Biochemist: The target is ORF060, from Bacilli: MDTNKLKSKLVYNKIDPSTLLDSLKEKGINISKSSYYKRMRGEVEFSLSEIRSIADILELTPEEIMDIFFN

The starting antibody Fv is: VH: EVKLEESGGGLVQPGGSMKLSCAASGFRFGLRFLDWVRQSPEKGLEWVAEIKIKKDNYATNYAESVKGRFTISRDDSRSVVYLQMNNLKPEDTGIYYCTGRPYEYWGQGTTLTVSS VL: DIVLTQSPASLAVSLGQRATISCRASESVIKEGFDMLNWFQQKAGQPPKFLIYAASILNSGVPARFSGSGSGTDFSLIIHPVEEDDTAVYFCQQDASDTTTFGGGTKLEIK

Backbone model:
Amino acid sequence: MDTNKLKSKLVYNKIDPSTLLDSLKEKGINISKSSYYKRMRGEVEFSLSEIRSIADILELTPEEIMDIFFN
Amino acid sequence: EVKLEESGGGLVQPGGSMKLSCAASGFRFGLRFLDWVRQSPEKGLEWVAEIKIKKDNYATNYAESVKGRFTISRDDSRSVVYLQMNNLKPEDTGIYYCTGRPYEYWGQGTTLTVSS
Amino acid sequence: DIVLTQSPASLAVSLGQRATISCRASESVIKEGFDMLNWFQQKAGQPPKFLIYAASILNSGVPARFSGSGSGTDFSLIIHPVEEDDTAVYFCQQDASDTTTFGGGTKLEIK
């Protein structure tokens, strides 16, 4: 996972962690703040359902999904 | 597909008023800060106003040159952003775009001409 | 406000060569660990097109011949090799402060 590209996408879209986690919760995905930061540090991988939901929230293209999560 | 469509521009005399609208679709409107940016030959691209999201109580910011005269607002249920412009000046003349940060999507703009 | 100064104001570059456009900020544009400096392309009669964010990250669909570099206050947009379709005005923009600002633009002509 390219953590810098993901973080850049969040910062430039003005989506802070609380907004992202709230949006994920609305999609039925519950990630604690600490678990989120473990994923952002690369200590835990995002699941496929988490990746799909993040991509939907950030409106990522298939190319961006591949560049960020599957490089 | 993302669409942004500005409307409401036209010719107006100095001191007049005009309201711009921007209809948006194809993206998560309620998750995006929305901005008006204008462009003129004299000043180039110039940010005008920003409105934040529901979580931020729809807080607004304005360029100093328009503060007190312009009001940005949004209707998330209709996916529309507005710009109410009062006490218009010749230097407000330009093409007005609606967009969000980081300005990934732009409409075609609507032209405002403020001339006596 | 953070003033962005672009240079040159215009340049003409032969097809296939390198174009370099500079943007200097009056103060650092680093926020939350990122250079909040973007690049846009605007062709005649069209709205701006988003090219690069975070100084060096290409937006989706932007050709690899575009690149960005720099940090803090000094930034460059590089186009190599230039193609005829690259005829446009190029703007830098900062989003580090509550009052975002744009550079004055650089007109690129091919040949």

Where do they meet?

Structural biologist: Residues marked VH or VL are the antibody's, numbered sequentially along each chain; unmarked ones are the target's. VL surrounds the helical stretch from K7 to Y12 and reaches T61, E63 and E64. VH meets N13 and the acidic D56 and E59, and both chains touch K14. All structures and outcomes here are computed predictions about the interface, not measurements.

Biochemist: What does VH R101K do?

Structural biologist: Predicted affinity is essentially unchanged. In CDR-H3, the arginine sits near the similarly charged K14. Lysine rests against K14 but is still positive, so any repulsion probably remains. The starting design stays.

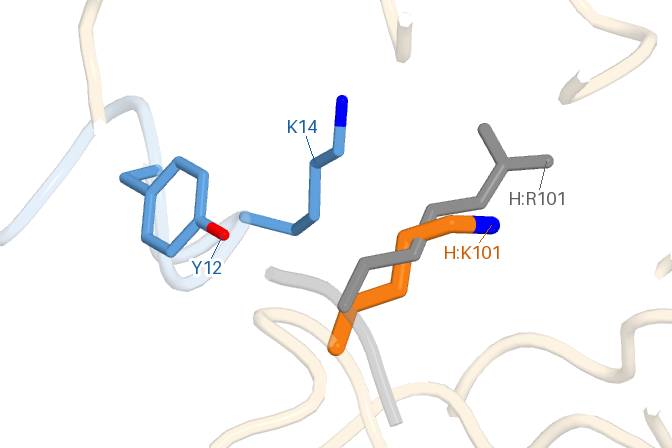
VH R101K near Y12 and K14, with the old side chain gray, the new one orange and target residues blue. Throughout, dashed lines are the polar contacts of just the one model drawn; the text follows the consensus of the predictions, so the two can differ.

Biochemist: And VL D35E + VL D95G?

Structural biologist: The calculation disfavors the pair. VL D35 has a backbone hydrogen bond with Y12, and VL D95, in CDR-L3, a salt bridge with K14. Glycine cannot supply that charge, but the new complex is too uncertain to assign blame.

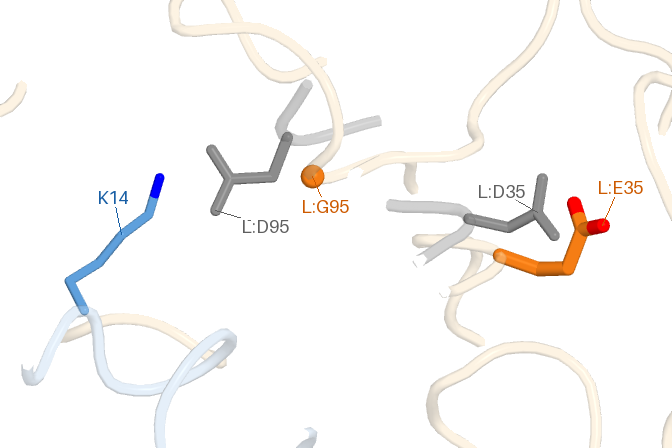
VL D35E + VL D95G, shown with K14.

Biochemist: What about VH R28F?

Structural biologist: It performs about the same in silico and is not kept. This CDR-H1 arginine forms a salt bridge with D56 but lies near the positive K27. Phenylalanine gives up both, while still touching D56 and I57 and keeping the backbone hydrogen bond to E59. Loss and relief may cancel.

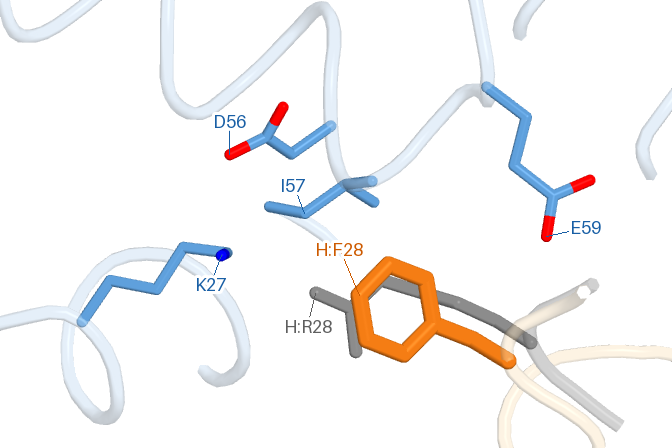
VH R28F among K27, D56, I57 and E59.

Biochemist: How does VH R28K + VH P102A + VL M36Q fare?

Structural biologist: Predicted affinity is much higher, making this the best design so far. VH K28 keeps the D56 salt bridge without the close approach to K27. VH A102 retains proline's contact with Y12 but not N13, and VL Q36 only grazes V11 and Y12, where methionine nestled.

Elsewhere, VH E50 gains a salt bridge with K14, VH R101 no longer crowds K14, and VH K55 loses its bridge to D16. Better charge pairing may explain the gain, but no single edit can be credited.

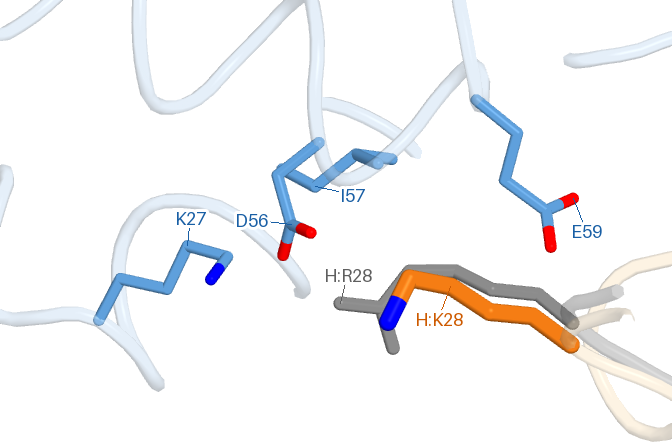
VH R28K with K27, D56, I57 and E59.

Biochemist: What happens with VH L31F + VL N38D?

Structural biologist: The calculation strongly disfavors it. VH L31 lightly brushes I15, T19, S23 and I57, and VL N38 skims Y12. Extra bulk or a charge beside that ring might fit poorly, but no reliable binding arrangement emerges to check.

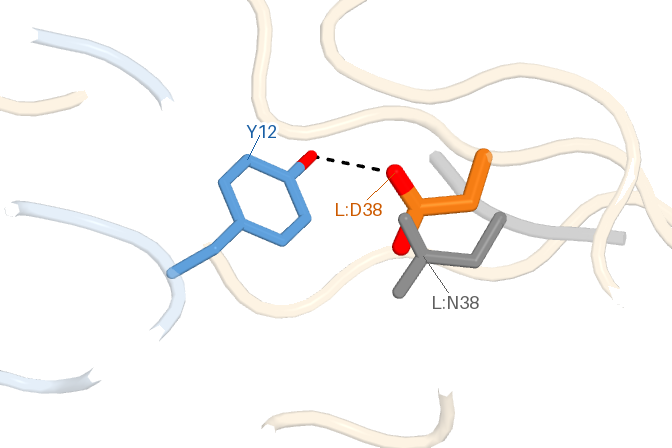
VL N38D beside Y12.

Biochemist: And VH F33V alone?

Structural biologist: It is predicted to impair binding. Valine still touches K14, as phenylalanine does, but VL F34 loses contact with V11. The larger ring may cover the lysine's hydrocarbon chain better and help seat the neighboring loops.

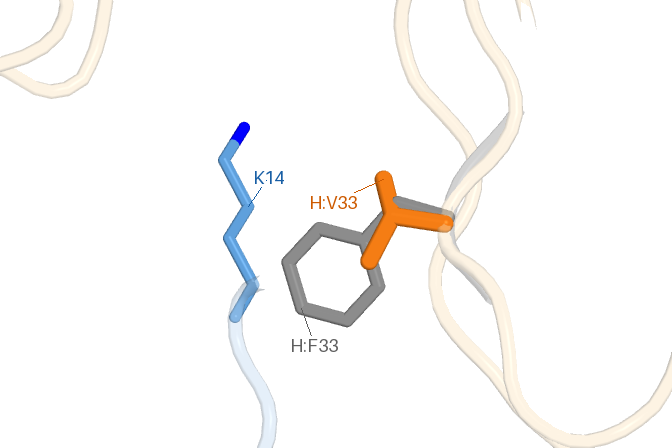
VH F33V next to K14.

Biochemist: What of VH L31I + VH A102F + VL Y53Q?

Structural biologist: This design underperforms badly in silico. VH A102 and the framework residue VL Y53 both lie against Y12, so the edits add bulk on one side and remove a ring on another, while reshaping the lightly engaged VH L31. The placement is too doubtful to separate these effects.

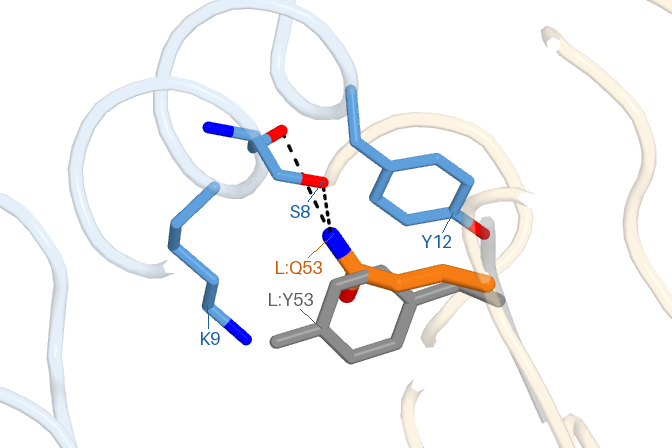
VL Y53Q with S8, K9 and Y12.

Biochemist: How about VH R32F + VL D95T?

Structural biologist: Predicted affinity is far lower. VH R32 hydrogen-bonds to N13 and the L58 backbone and pairs with E59, while VL D95 pairs with K14. Neither replacement can form a salt bridge, a plausible cause, though the new contacts cannot be trusted.

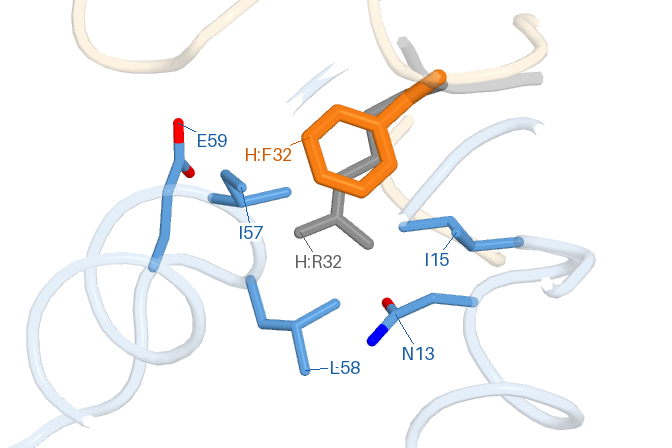
VH R32F amid N13, I15, I57, L58 and E59.

Biochemist: What does VL I57R do?

Structural biologist: It is predicted to improve binding and becomes the best design so far. The CDR-L2 isoleucine hardly reaches K5 and S8. Arginine lies against both and hydrogen-bonds to S8, so its length and polar tip seem to suit this helix, despite the positive K5.

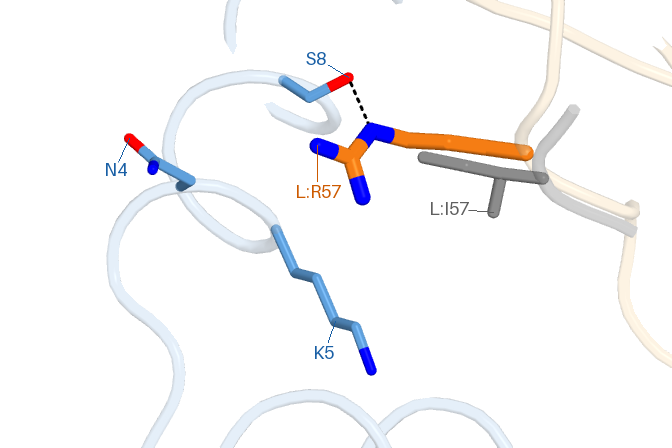
VL I57R alongside N4, K5 and S8.

Biochemist: And VH K28Y + VH F33K + VH K55R?

Structural biologist: The modelled interaction gets much weaker. VH Y28 trades the D56 salt bridge for hydrogen bonds to K27 and D56. VH R55 keeps the lysine's current salt bridge with D22. VH K33 has no lasting target contact, and the bridge from VH E50 to K14 disappears, although VL Q36 and VL D95 gain hydrogen bonds to K14. Replacing a ring with a positive charge near K14 may be costly, but that edit is not isolated.

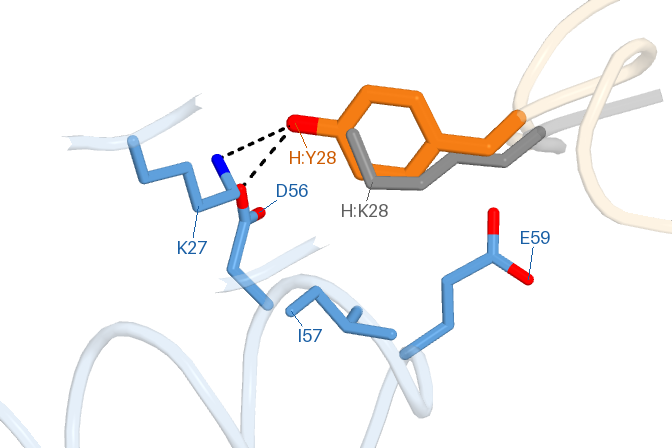
VH K28Y with K27, D56, I57 and E59.

Biochemist: What about VH G26N + VL Q36V?

Structural biologist: It underperforms in silico. VH N26 stays at the fringe of E59, like the glycine. VL V36 sits closer to Y12 than glutamine and adds a backbone hydrogen bond, and VH R32 settles against N13. These contacts do not explain the decline.

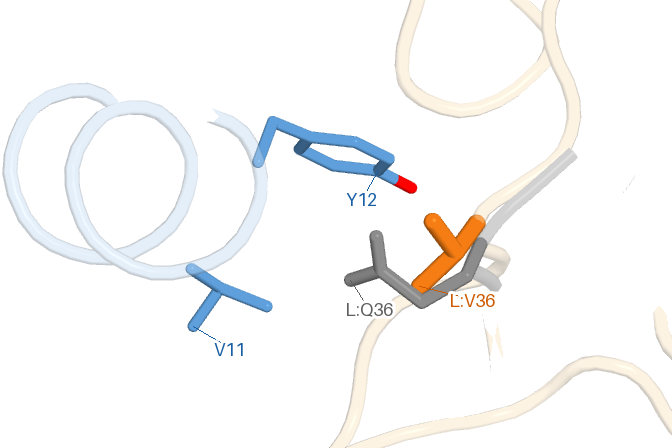
VL Q36V near V11 and Y12.

Biochemist: How does VH R101K + VH E104L do?

Structural biologist: The calculation favors it, and it becomes the best design so far. By now VH R101 has a salt bridge with E59 and a hydrogen bond to its backbone; lysine instead bonds to the backbones of L58 and E59. VH L104 just brushes Y12 and removes a negative charge near E64. Since VH R101K alone was neutral, relief of that repulsion is the likelier cause, though the background has changed.

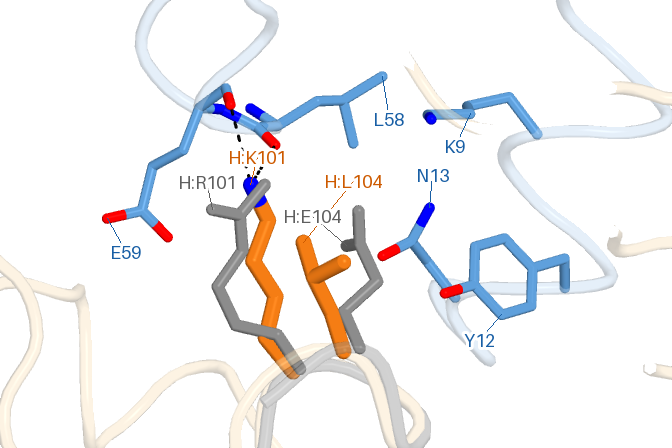
VH R101K + VH E104L with K9, Y12, N13, L58 and E59.

Biochemist: And VH G26V + VH F27Y + VL S60E?

Structural biologist: It is predicted to impair binding greatly. VL S60 hydrogen-bonds to T61 and E63; glutamate loses those bonds and brings negative charge beside E63 and E64. VH V26 drifts from E59. VH Y27 gains a hydrogen bond to D56, but VH K28 loses its backbone bond to E59 and approaches K27. Repulsion and a displaced CDR-H1 could both contribute.

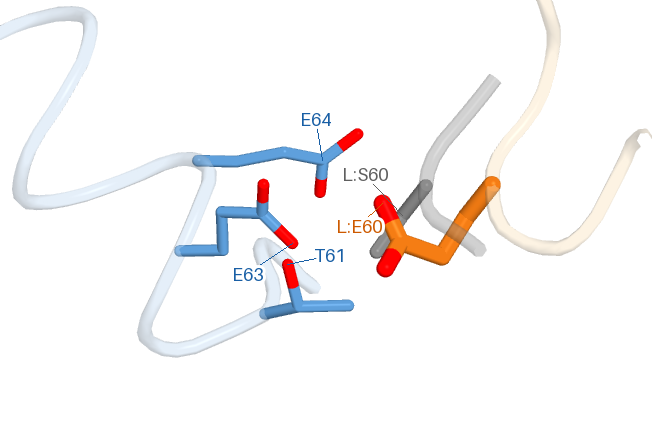
VL S60E beside T61, E63 and E64.

Biochemist: What happens with VL R57K?

Structural biologist: The modelled interaction gets weaker. Lysine still touches S8 but loses the hydrogen bond and the K5 contact. With charge unchanged, arginine's reach and guanidinium group appear to be what matter.

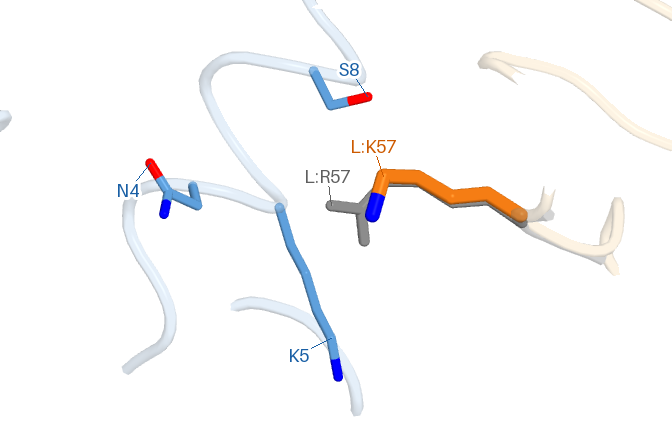
VL R57K alongside N4, K5 and S8.

Biochemist: And VH R32K + VH F33W + VL F34Y?

Structural biologist: Predicted affinity drops sharply. Lysine has fewer hydrogen-bond donors for N13, L58 and E59, tryptophan enlarges the ring at K14, and tyrosine adds a hydroxyl where VL F34 lies across N4, K7, S8 and V11. Any of these could hurt, but the complex is not modelled dependably enough to tell.

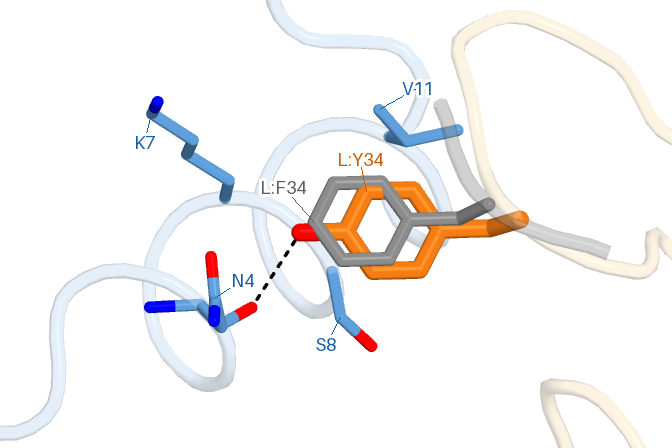
VL F34Y with N4, K7, S8 and V11.

Biochemist: Which design is best overall?

Structural biologist: The one carrying VH R28K + VH R101K + VH P102A + VH E104L + VL M36Q + VL I57R. Its interface is confidently modelled, and its predicted affinity is far higher than at the start: VH: EVKLEESGGGLVQPGGSMKLSCAASGFKFGLRFLDWVRQSPEKGLEWVAEIKIKKDNYATNYAESVKGRFTISRDDSRSVVYLQMNNLKPEDTGIYYCTGKAYLYWGQGTTLTVSS VL: DIVLTQSPASLAVSLGQRATISCRASESVIKEGFDQLNWFQQKAGQPPKFLIYAASRLNSGVPARFSGSGSGTDFSLIIHPVEEDDTAVYFCQQDASDTTTFGGGTKLEIK

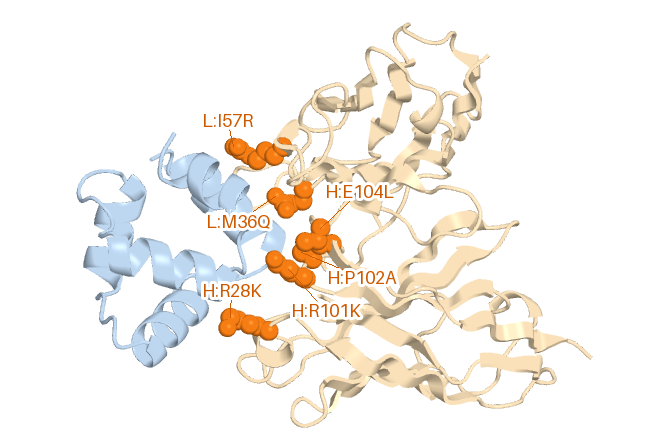
The whole final complex, with the target pale blue, the binder pale orange and side chains that differ from the start as orange spheres.

Biochemist: So what does this target want from a binder?

Structural biologist: The predictions favor positive side chains facing its acidic patch, with VH K28 at D56 and VH R32 at E59, while VH K101 bonds to the nearby backbone. K14 suits the acidic VH E50 and VL D95, plus the ring of VH F33. Y12 is enclosed by VL F50, VL Y53 and the small VH A102. Along the first helix, VL F34 supplies a nonpolar surface and VL R57 a long hydrogen-bond donor, while small, neutral VL S60 suits T61 and E63.

The calculations argue against shrinking VH F33 to valine or swapping VL R57 for lysine. More tentatively, since the evidence comes from combined edits, they disfavor acids near E63 and E64, positive charge near K14, and removing the salt bridges from VH R32 and VL D95.